The target is a capsid protein from Actinomycetes, possibly just one domain of it. The site combines strands with loops rich in aromatic side chains, and the starting binder is a 91-residue minibinder with three helices.

Target sequence: MSRPTQIERMISKGQMVPLLFTQDQVAASQTDVQLEIMNMVFSAGTSDATFDYPANDAYVMPFEGEIIAISAHLTAAATAGQLDIGPTIGGTEKTDLALAITTETAKSATVLRGTIPFAKDDKIGAEITTNSSWDGTSSDLAVTVWVILALEGI

Starting binder: HYSKEEVRQVIQQMKIIIMMLLPLLKDRKQNKDEEDSKEQQEQMERLMEVLEELFEELQEFAEENPDDEKLSKVAQKFQQIIQKLKQMMQQ

Modelled complex:
Amino acid sequence: MSRPTQIERMISKGQMVPLLFTQDQVAASQTDVQLEIMNMVFSAGTSDATFDYPANDAYVMPFEGEIIAISAHLTAAATAGQLDIGPTIGGTEKTDLALAITTETAKSATVLRGTIPFAKDDKIGAEITTNSSWDGTSSDLAVTVWVILALEGI
Amino acid sequence: HYSKEEVRQVIQQMKIIIMMLLPLLKDRKQNKDEEDSKEQQEQMERLMEVLEELFEELQEFAEENPDDEKLSKVAQKFQQIIQKLKQMMQQ
């Protein structure tokens, strides 16, 4: 813990940002399906969903950084099957943070700093897979991918 | 000439920067007496600088594509948000 180096300062000065994804009425038999990003409301003024131009399923990073956590919430528990969830960089899943949900309504995972880095301009998304036995089809899914964005590369 | 994908990327990057700015502005109002205010102010200024650079790119896209009314409207909304953010930063 002992060395506040230039590299440590760059990482430690990052800001934690939640990236939000959704799918309503999660269907069975989905394979590597990208979740849509959640529309944001900006509190600096009245804003609406018309900021999407056109619709997109990934956030684009204005700075380098790293993914540190994922969390998921369902509005109702399933009684059969499995829902797998993972963050993606450029469409490639990062299995270090994969979640497997059966009957839970909430689940999360974290990794140590430095495990899942990304570069400026990388696309970050979330993907899911459900098996044919998944019966949570009336449940709405919200996924949060937690990132730290570094500012020292500006 | 920029593609629609390039416009989309700039818009998404601007959204992230705004998401980074808003909590810093709220935190500053609550913790005016904190010694961290210099570091937060420097961070906000860097973020606003990048946001304005991206906004200039967005405006160029809109000028190059005057028939795209949706792009024009998005640019106007970002302009309003940026003006509001600059006002909040000057407090």
């Amino acid at each position: 813990m002992s060395r506040p180096t230039q590299i440590e300062r760059m990482i430690s000065k990052g800001q934690m940002v939640p990236l939000l994804f959704t799918q309503d009425q999660v269907a069975a038999s989905q394979t590597d399906v990208q979740l849509e990003i959640m529309n944001m409301v900006f509190s600096a003024g009245t804003s609406d969903a018309t900021f999407d131009y056109p619709a997109n399923d990934a956030y684009v990073m204005p700075f380098e950084g790293e993914i540190i956590a994922i969390s998921a919430h369902l509005t109702a528990a399933a009684t059969a099957g499995q829902l797998d969830i993972g963050p993606t960089i450029g469409g490639t899943e990062k299995t270090d943070l994969a979640l497997a949900i059966t009957t839970e309504t909430a689940k999360s995972a974290t990794v140590l700093r430095g495990t899942i880095p990304f570069a400026k301009d990388d696309k970050i998304g979330a993907e899911i897979t459900t098996n044919s036995s998944w019966d949570g089809t009336s449940s709405d899914l919200a996924v949060t991918v937690w990132v730290i964005l570094a500012l020292e590369g500006i | 000439h920029y593609s629609k994908e390039e416009v989309r990327q700039v818009i998404q990057q601007m959204k992230i920067i705004i998401m980074m700015l808003l909590p810093l502005l709220k935190d500053r109002k609550q913790n005016k007496d904190e010694e961290d205010s210099k570091e937060q102010q420097e961070q906000m200024e860097r973020l606003m600088e990048v946001l304005e650079e991206l906004f200039e790119e967005l405006q160029e896209f809109a000028e190059e594509n005057p028939d795209d009314e949706k792009l024009s409207k998005v640019a106007q909304k970002f302009q309003q948000i940026i003006q509001k953010l600059k006002q909040m930063m000057q407090q």

The binder's first helix lies across the target's Phe42, Phe51, Tyr53 and the stretch from Tyr59 to Phe63. Its second helix reaches target Phe63 and Leu151, and its third runs past target Phe51 and Ala44. All structures and outcomes here are computed estimates, and none has been measured. Each candidate carries swaps in the binder and is compared with the reference, the best design so far.

Q: What happens with tyrosine in place of Arg8, threonine in place of Ile16 and serine in place of Gln43?

A: The modelled interface deteriorates sharply, and the candidate cannot be placed reliably. In the reference, first-helix Arg8 lies against target Tyr53, Pro54 and Asn56, and Ile16 against target Tyr59, Met61 and Pro62. Second-helix Gln43 hydrogen-bonds to target Gln15. A smaller, polar threonine may suit that nonpolar patch poorly, but the swaps cannot be judged separately.

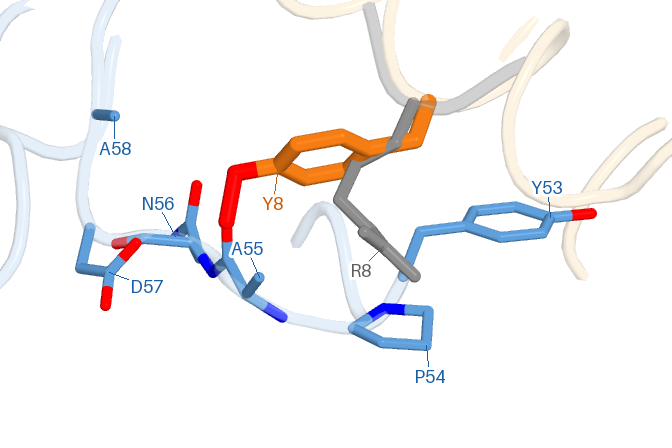
Tyrosine in place of Arg8 near target Tyr53, Pro54 and Asn56, with the old side chain gray, the new one orange and target residues blue. Dashes in these pictures mark polar contacts in a single prediction; the text goes by what most predictions agree on, which may be fewer bonds.

Q: How does arginine in place of Lys84 fare?

A: The modelled interface is essentially unchanged, so the reference stays. This third-helix position trades contact with target Ala44 for nearby Thr46. Both side chains are long and positive, which probably makes them interchangeable beside this loop.

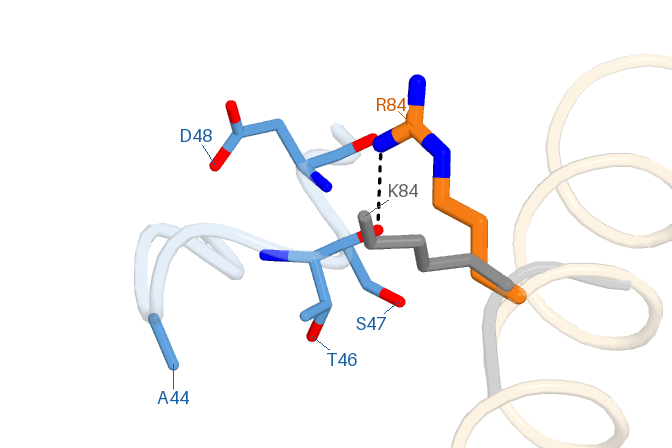
Arginine in place of Lys84, with target Ala44, Thr46 and Ser47.

Q: What about glutamine in place of Phe78?

A: The modelled interface deteriorates, and the swap is dropped. Phe78, on the third helix, rests against target Phe51, whereas glutamine finds no lasting partner. Binder Lys77 and Ile81 also lose touch with that ring, suggesting that Phe78 supports a whole nonpolar cluster.

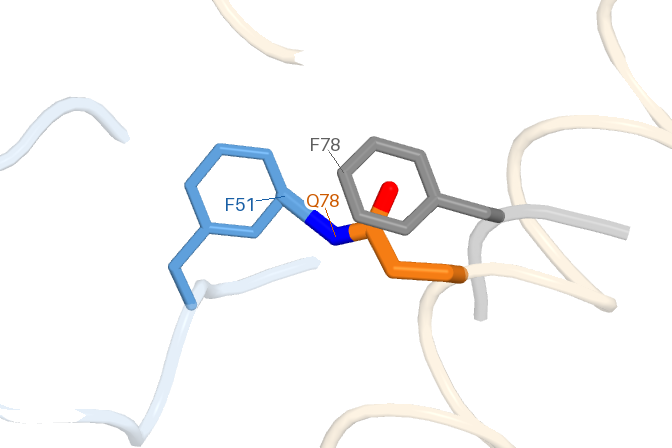
Glutamine in place of Phe78, with target Phe51.

Q: And phenylalanine in place of Ile81?

A: The modelled interface improves, making this the reference. Isoleucine, a turn beyond binder Phe78, touches only target Phe51. Phenylalanine keeps that contact and reaches target Phe42, Ser43, Ala44 and Ala49, so the broad ring seems to fill space left open. Binder Ile18 now meets target Phe51 too, and binder Lys15 hydrogen-bonds to that residue's backbone.

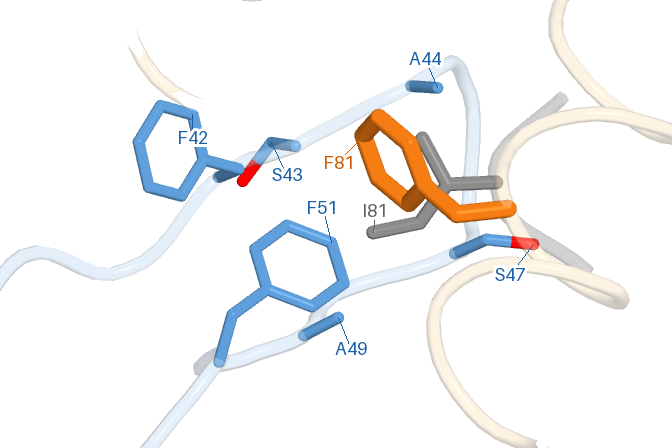
Phenylalanine in place of Ile81, with target Phe42, Ser43, Ala44, Ala49 and Phe51.

Q: What comes of glutamine in place of both Arg8 and Lys70?

A: The modelled interface holds level, and neither swap is kept. Gln8 retains arginine's hydrogen bond to the backbone of target Pro54, gives up Ala55 and touches Tyr53. On the third helix, Gln70 meets target Tyr53 and Pro54 just as lysine does. These contacts apparently need no positive charge.

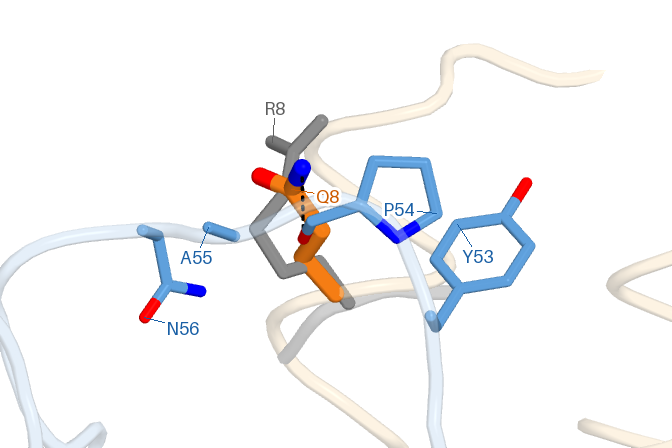
Glutamine in place of Arg8, with target Tyr53, Pro54 and Ala55.

Q: What follows from leucine in place of Glu5, tyrosine in place of Ile17 and leucine in place of Lys77?

A: A large deterioration of the modelled interface follows, with no trustworthy binding position, and the reference stands. Leucine can reproduce neither Glu5's salt bridge to target Lys123 nor Lys77's hydrogen bond to the backbone of target Thr50. Tyrosine may also crowd first-helix Ile17's place against target Pro62 and Phe63. Any of these could contribute.

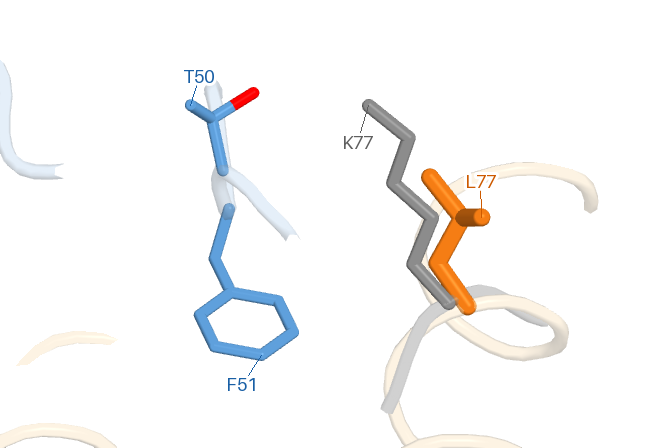
Leucine in place of Lys77 near target Thr50 and Phe51, with the candidate laid onto the earlier design's pose.

Q: How about leucine in place of Val7, alanine in place of Ile17 and tyrosine in place of Met19?

A: The modelled interface deteriorates badly, leaving the binder's placement uncertain, and the swaps are discarded. All sit on the first helix. In the reference, Val7 touches target Tyr53, and flexible Met19 fits among target Val17, Met40, Phe42 and Tyr59. A rigid ring may not fit there, and alanine would cover less of target Pro62 and Phe63, but no single cause is established.

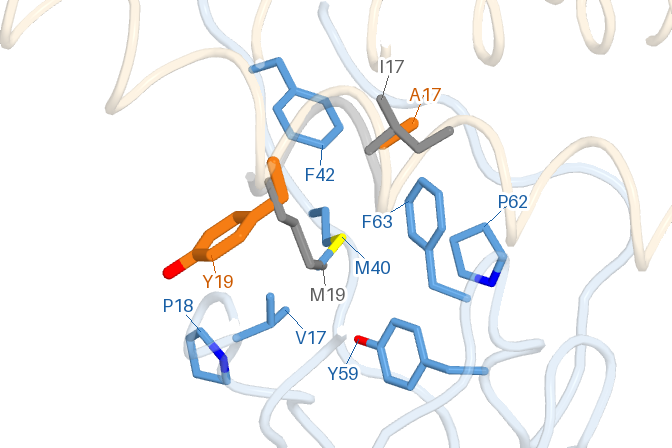
Tyrosine in place of Met19 and alanine in place of Ile17, with target Val17, Met40, Phe42, Tyr59, Pro62 and Phe63.

Q: What is the effect of leucine in place of Gln40, histidine in place of Val50 and glutamate in place of Met88?

A: The modelled interface improves, and all three enter the reference. On the second helix, position 40 has no stable target contact before or after, and histidine keeps valine's contact with target Phe63. On the third, Glu88 only grazes target Gly45, where methionine meets Ala44. Binder Leu24 gains contact with target Gln15 and binder Lys84 with target Ser47, while binder Gln43 loses its hydrogen bond. These shifts do not clearly explain the gain.

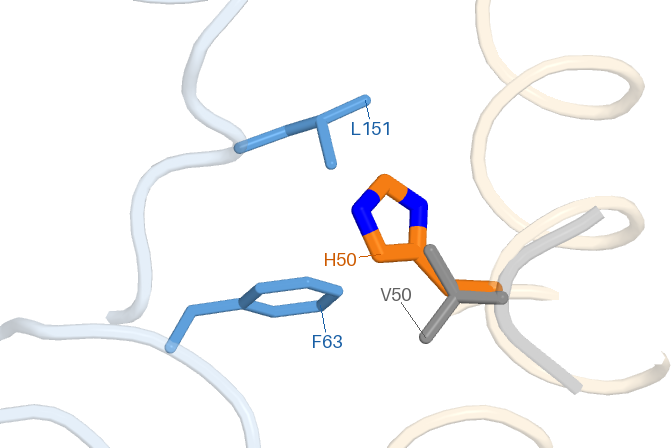
Histidine in place of Val50, with target Phe63 and Leu151.

Q: What does glutamine in place of Arg8 do on its own?

A: It leaves the modelled interface much as it is, and is not adopted. Both side chains touch target Tyr53. Glutamine loses contact with target Ala55 but hydrogen-bonds to the backbone of Pro54, seemingly an even trade.

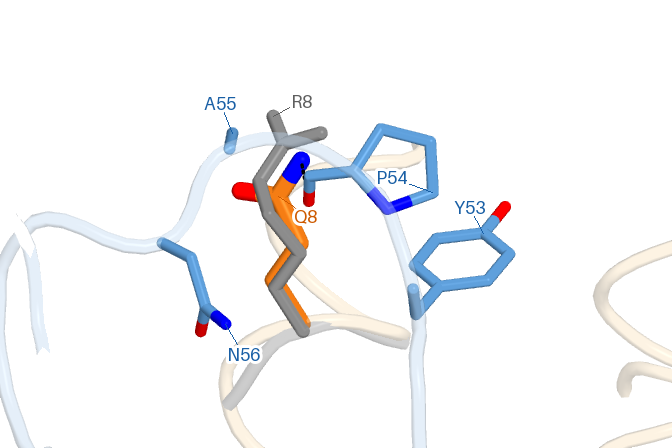
Glutamine in place of Arg8, with target Tyr53, Pro54 and Ala55.

Q: What about arginine in place of Gln43 with aspartate in place of Phe81?

A: The modelled interface deteriorates steeply, so the reference remains. Arg43 still touches target Leu151, but Asp81 keeps only target Phe42, losing Ser43, Ala44 and Phe51. Binder Lys15 and Ile18 lose the target Phe51 contacts they gained earlier. A short, charged side chain among nonpolar rings is the likelier cause, although it is not tested alone.

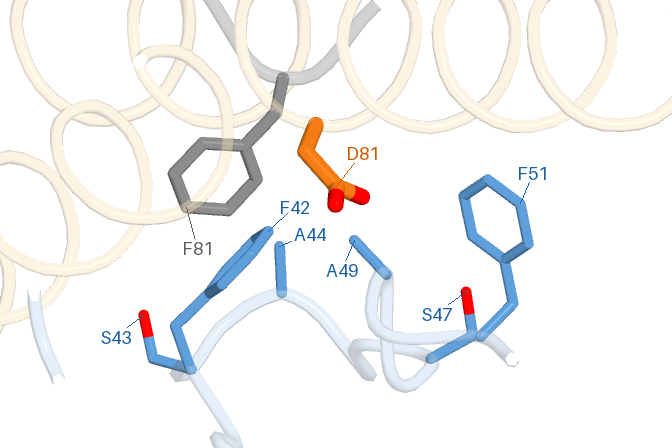
Aspartate in place of Phe81, with target Phe42, Ser43, Ala44 and Phe51.

Q: Does lysine in place of Gln13 make a difference?

A: The modelled interface scarcely changes, and glutamine stays. Both lie against target Val60 and Pro62 from the first helix. Glutamine hydrogen-bonds to target Asp121 and the backbone of Met61, while lysine forms a salt bridge with Asp121. The new charge pairing may simply offset the lost backbone bond.

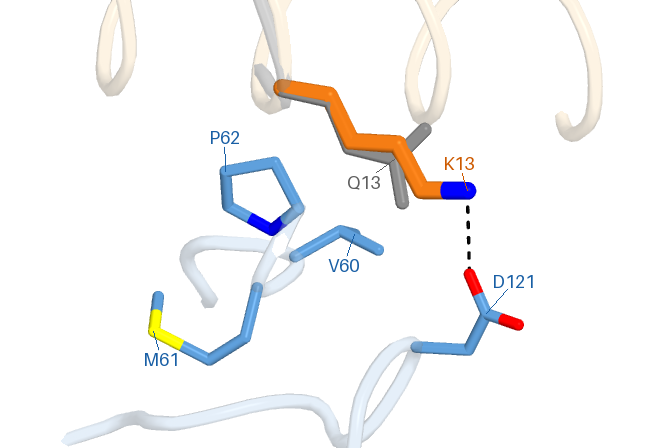
Lysine in place of Gln13, with target Val60, Met61, Pro62 and Asp121.

Q: What happens with glutamine in place of Arg8 and leucine in place of Glu39?

A: The modelled interface improves, and the pair is carried forward. Gln8 keeps contact with target Tyr53. Second-helix Glu39 has no persistent partner in the reference, but leucine reaches Ile7 and Glu8 on a target helix. Binder Leu24 also gains target Met10, and binder Leu47 and His50 gain target Ile154. Since Gln8 alone makes little difference to the same reference, leucine probably drives the gain, adding nonpolar contact and removing a negative charge near target Glu8.

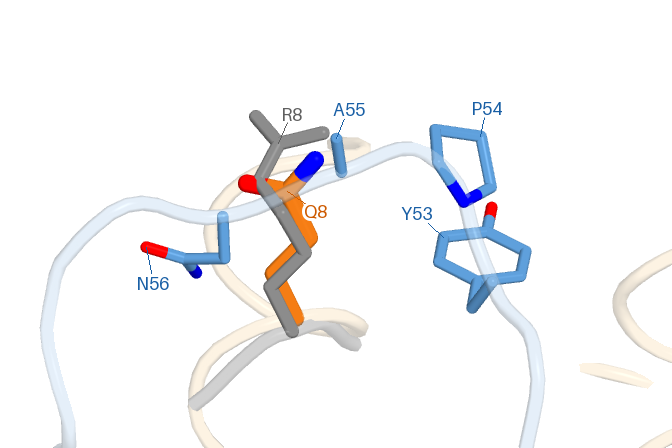
Glutamine in place of Arg8, with target Tyr53, Pro54 and Ala55.

Q: How do methionine in place of Gln9, valine in place of Lys15 and serine in place of His50 fare?

A: The modelled interface deteriorates, and none is retained. On the first helix, Met9 still touches target Val60 but loses glutamine's hydrogen bond to Asp121. Val15 keeps target Phe42 but loses Phe51, backbone bond included. Ser50 keeps target Phe63 but not Ile154. Each swap gives something up, so the cost may be shared.

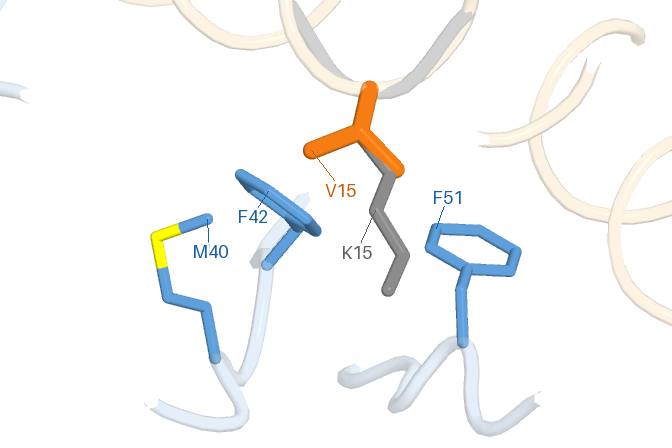
Valine in place of Lys15, with target Met40, Phe42 and Phe51.

Q: And proline in place of Lys4 with glutamine in place of Leu22?

A: The modelled interface stays about level, as does the choice of reference. Position 4, early in the first helix, only brushes target Tyr53 either way. Further along, Gln22 exchanges leucine's contact with target Phe42 for a hydrogen bond to the backbone of Ser43, which may compensate.

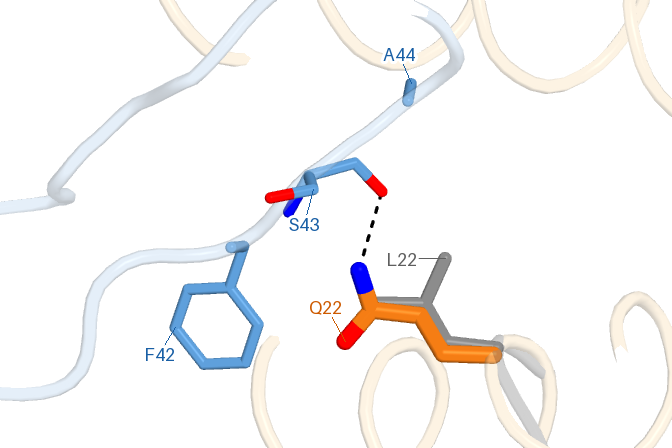
Glutamine in place of Leu22, with target Phe42, Ser43 and Ala44.

Q: What comes of glutamine in place of Ile16 and leucine in place of Ile17?

A: The modelled interface deteriorates severely, no dependable pose emerges, and the reference is kept. These isoleucines together cover target Tyr59, Met61, Pro62 and Phe63. Glutamine brings a polar amide to that nonpolar surface, and leucine branches differently. Every candidate altering either isoleucine loses its pose, which suggests a close fit, though neither is ever swapped alone.

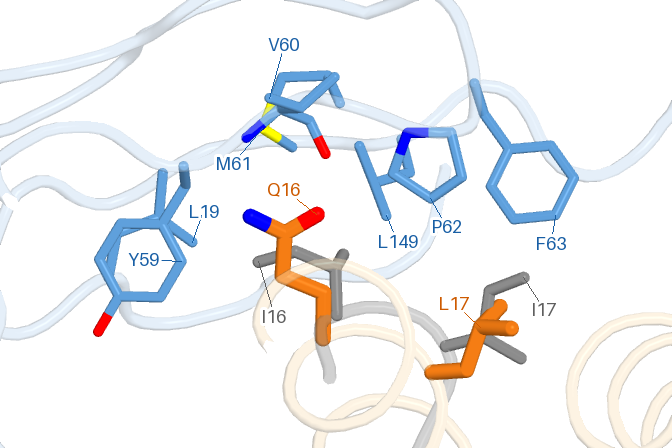
Glutamine in place of Ile16 and leucine in place of Ile17, with target Tyr59, Met61, Pro62 and Phe63.

Q: What does glutamine in place of Pro23 do?

A: There is no appreciable change in the modelled interface, so proline stays. Either side chain merely skims target Gln15 from the first helix, suggesting that this position contributes little.

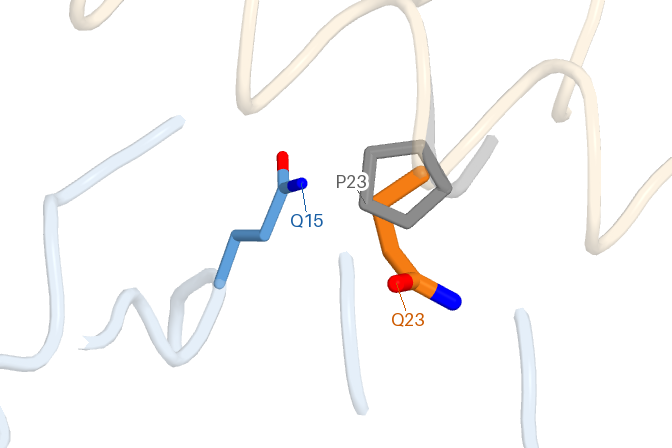
Glutamine in place of Pro23, with target Gln15.

Q: Which design is best overall?

A: It is the one carrying Gln8, Leu39, Leu40, His50, Phe81 and Glu88. Its modelled interface improves greatly on the start and is predicted with confidence. In this complex, binder Leu40 also touches target Ile7.

Final binder: HYSKEEVQQVIQQMKIIIMMLLPLLKDRKQNKDEEDSKLLQEQMERLMEHLEELFEELQEFAEENPDDEKLSKVAQKFQQFIQKLKQEMQQ

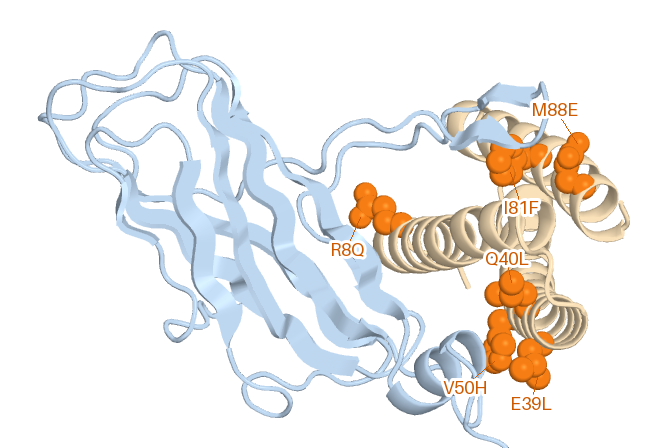
The whole final complex, with the target pale blue, the binder pale orange and side chains that differ from the start as orange spheres.

Q: What does this target want from a binder?

A: The predictions favor aromatic rings at binder positions 78 and 81, against target Phe51 and, for 81, the adjoining Phe42 and Ala44. They also favor a nonpolar side chain at 39, reaching target Ile7. On evidence from combined swaps only, they favor keeping Ile16 and Ile17 over the target's Tyr59 to Phe63 stretch, and flexible Met19 beside target Met40 and Phe42.

Around this core, the preferred design has hydrogen-bond donors: binder Gln9 and Gln13 for target Asp121, and binder Lys15 and Lys77 for the backbone of target Phe51 and Thr50. Binder positions 4, 8, 13, 22, 23, 70 and 84 tolerate the alternatives tried in level candidates, though tyrosine at 8 appears only in a poor one. The predictions argue against polar or charged replacements for the rings at 78 and 81 and, less certainly, against making position 16 polar or reshaping 17.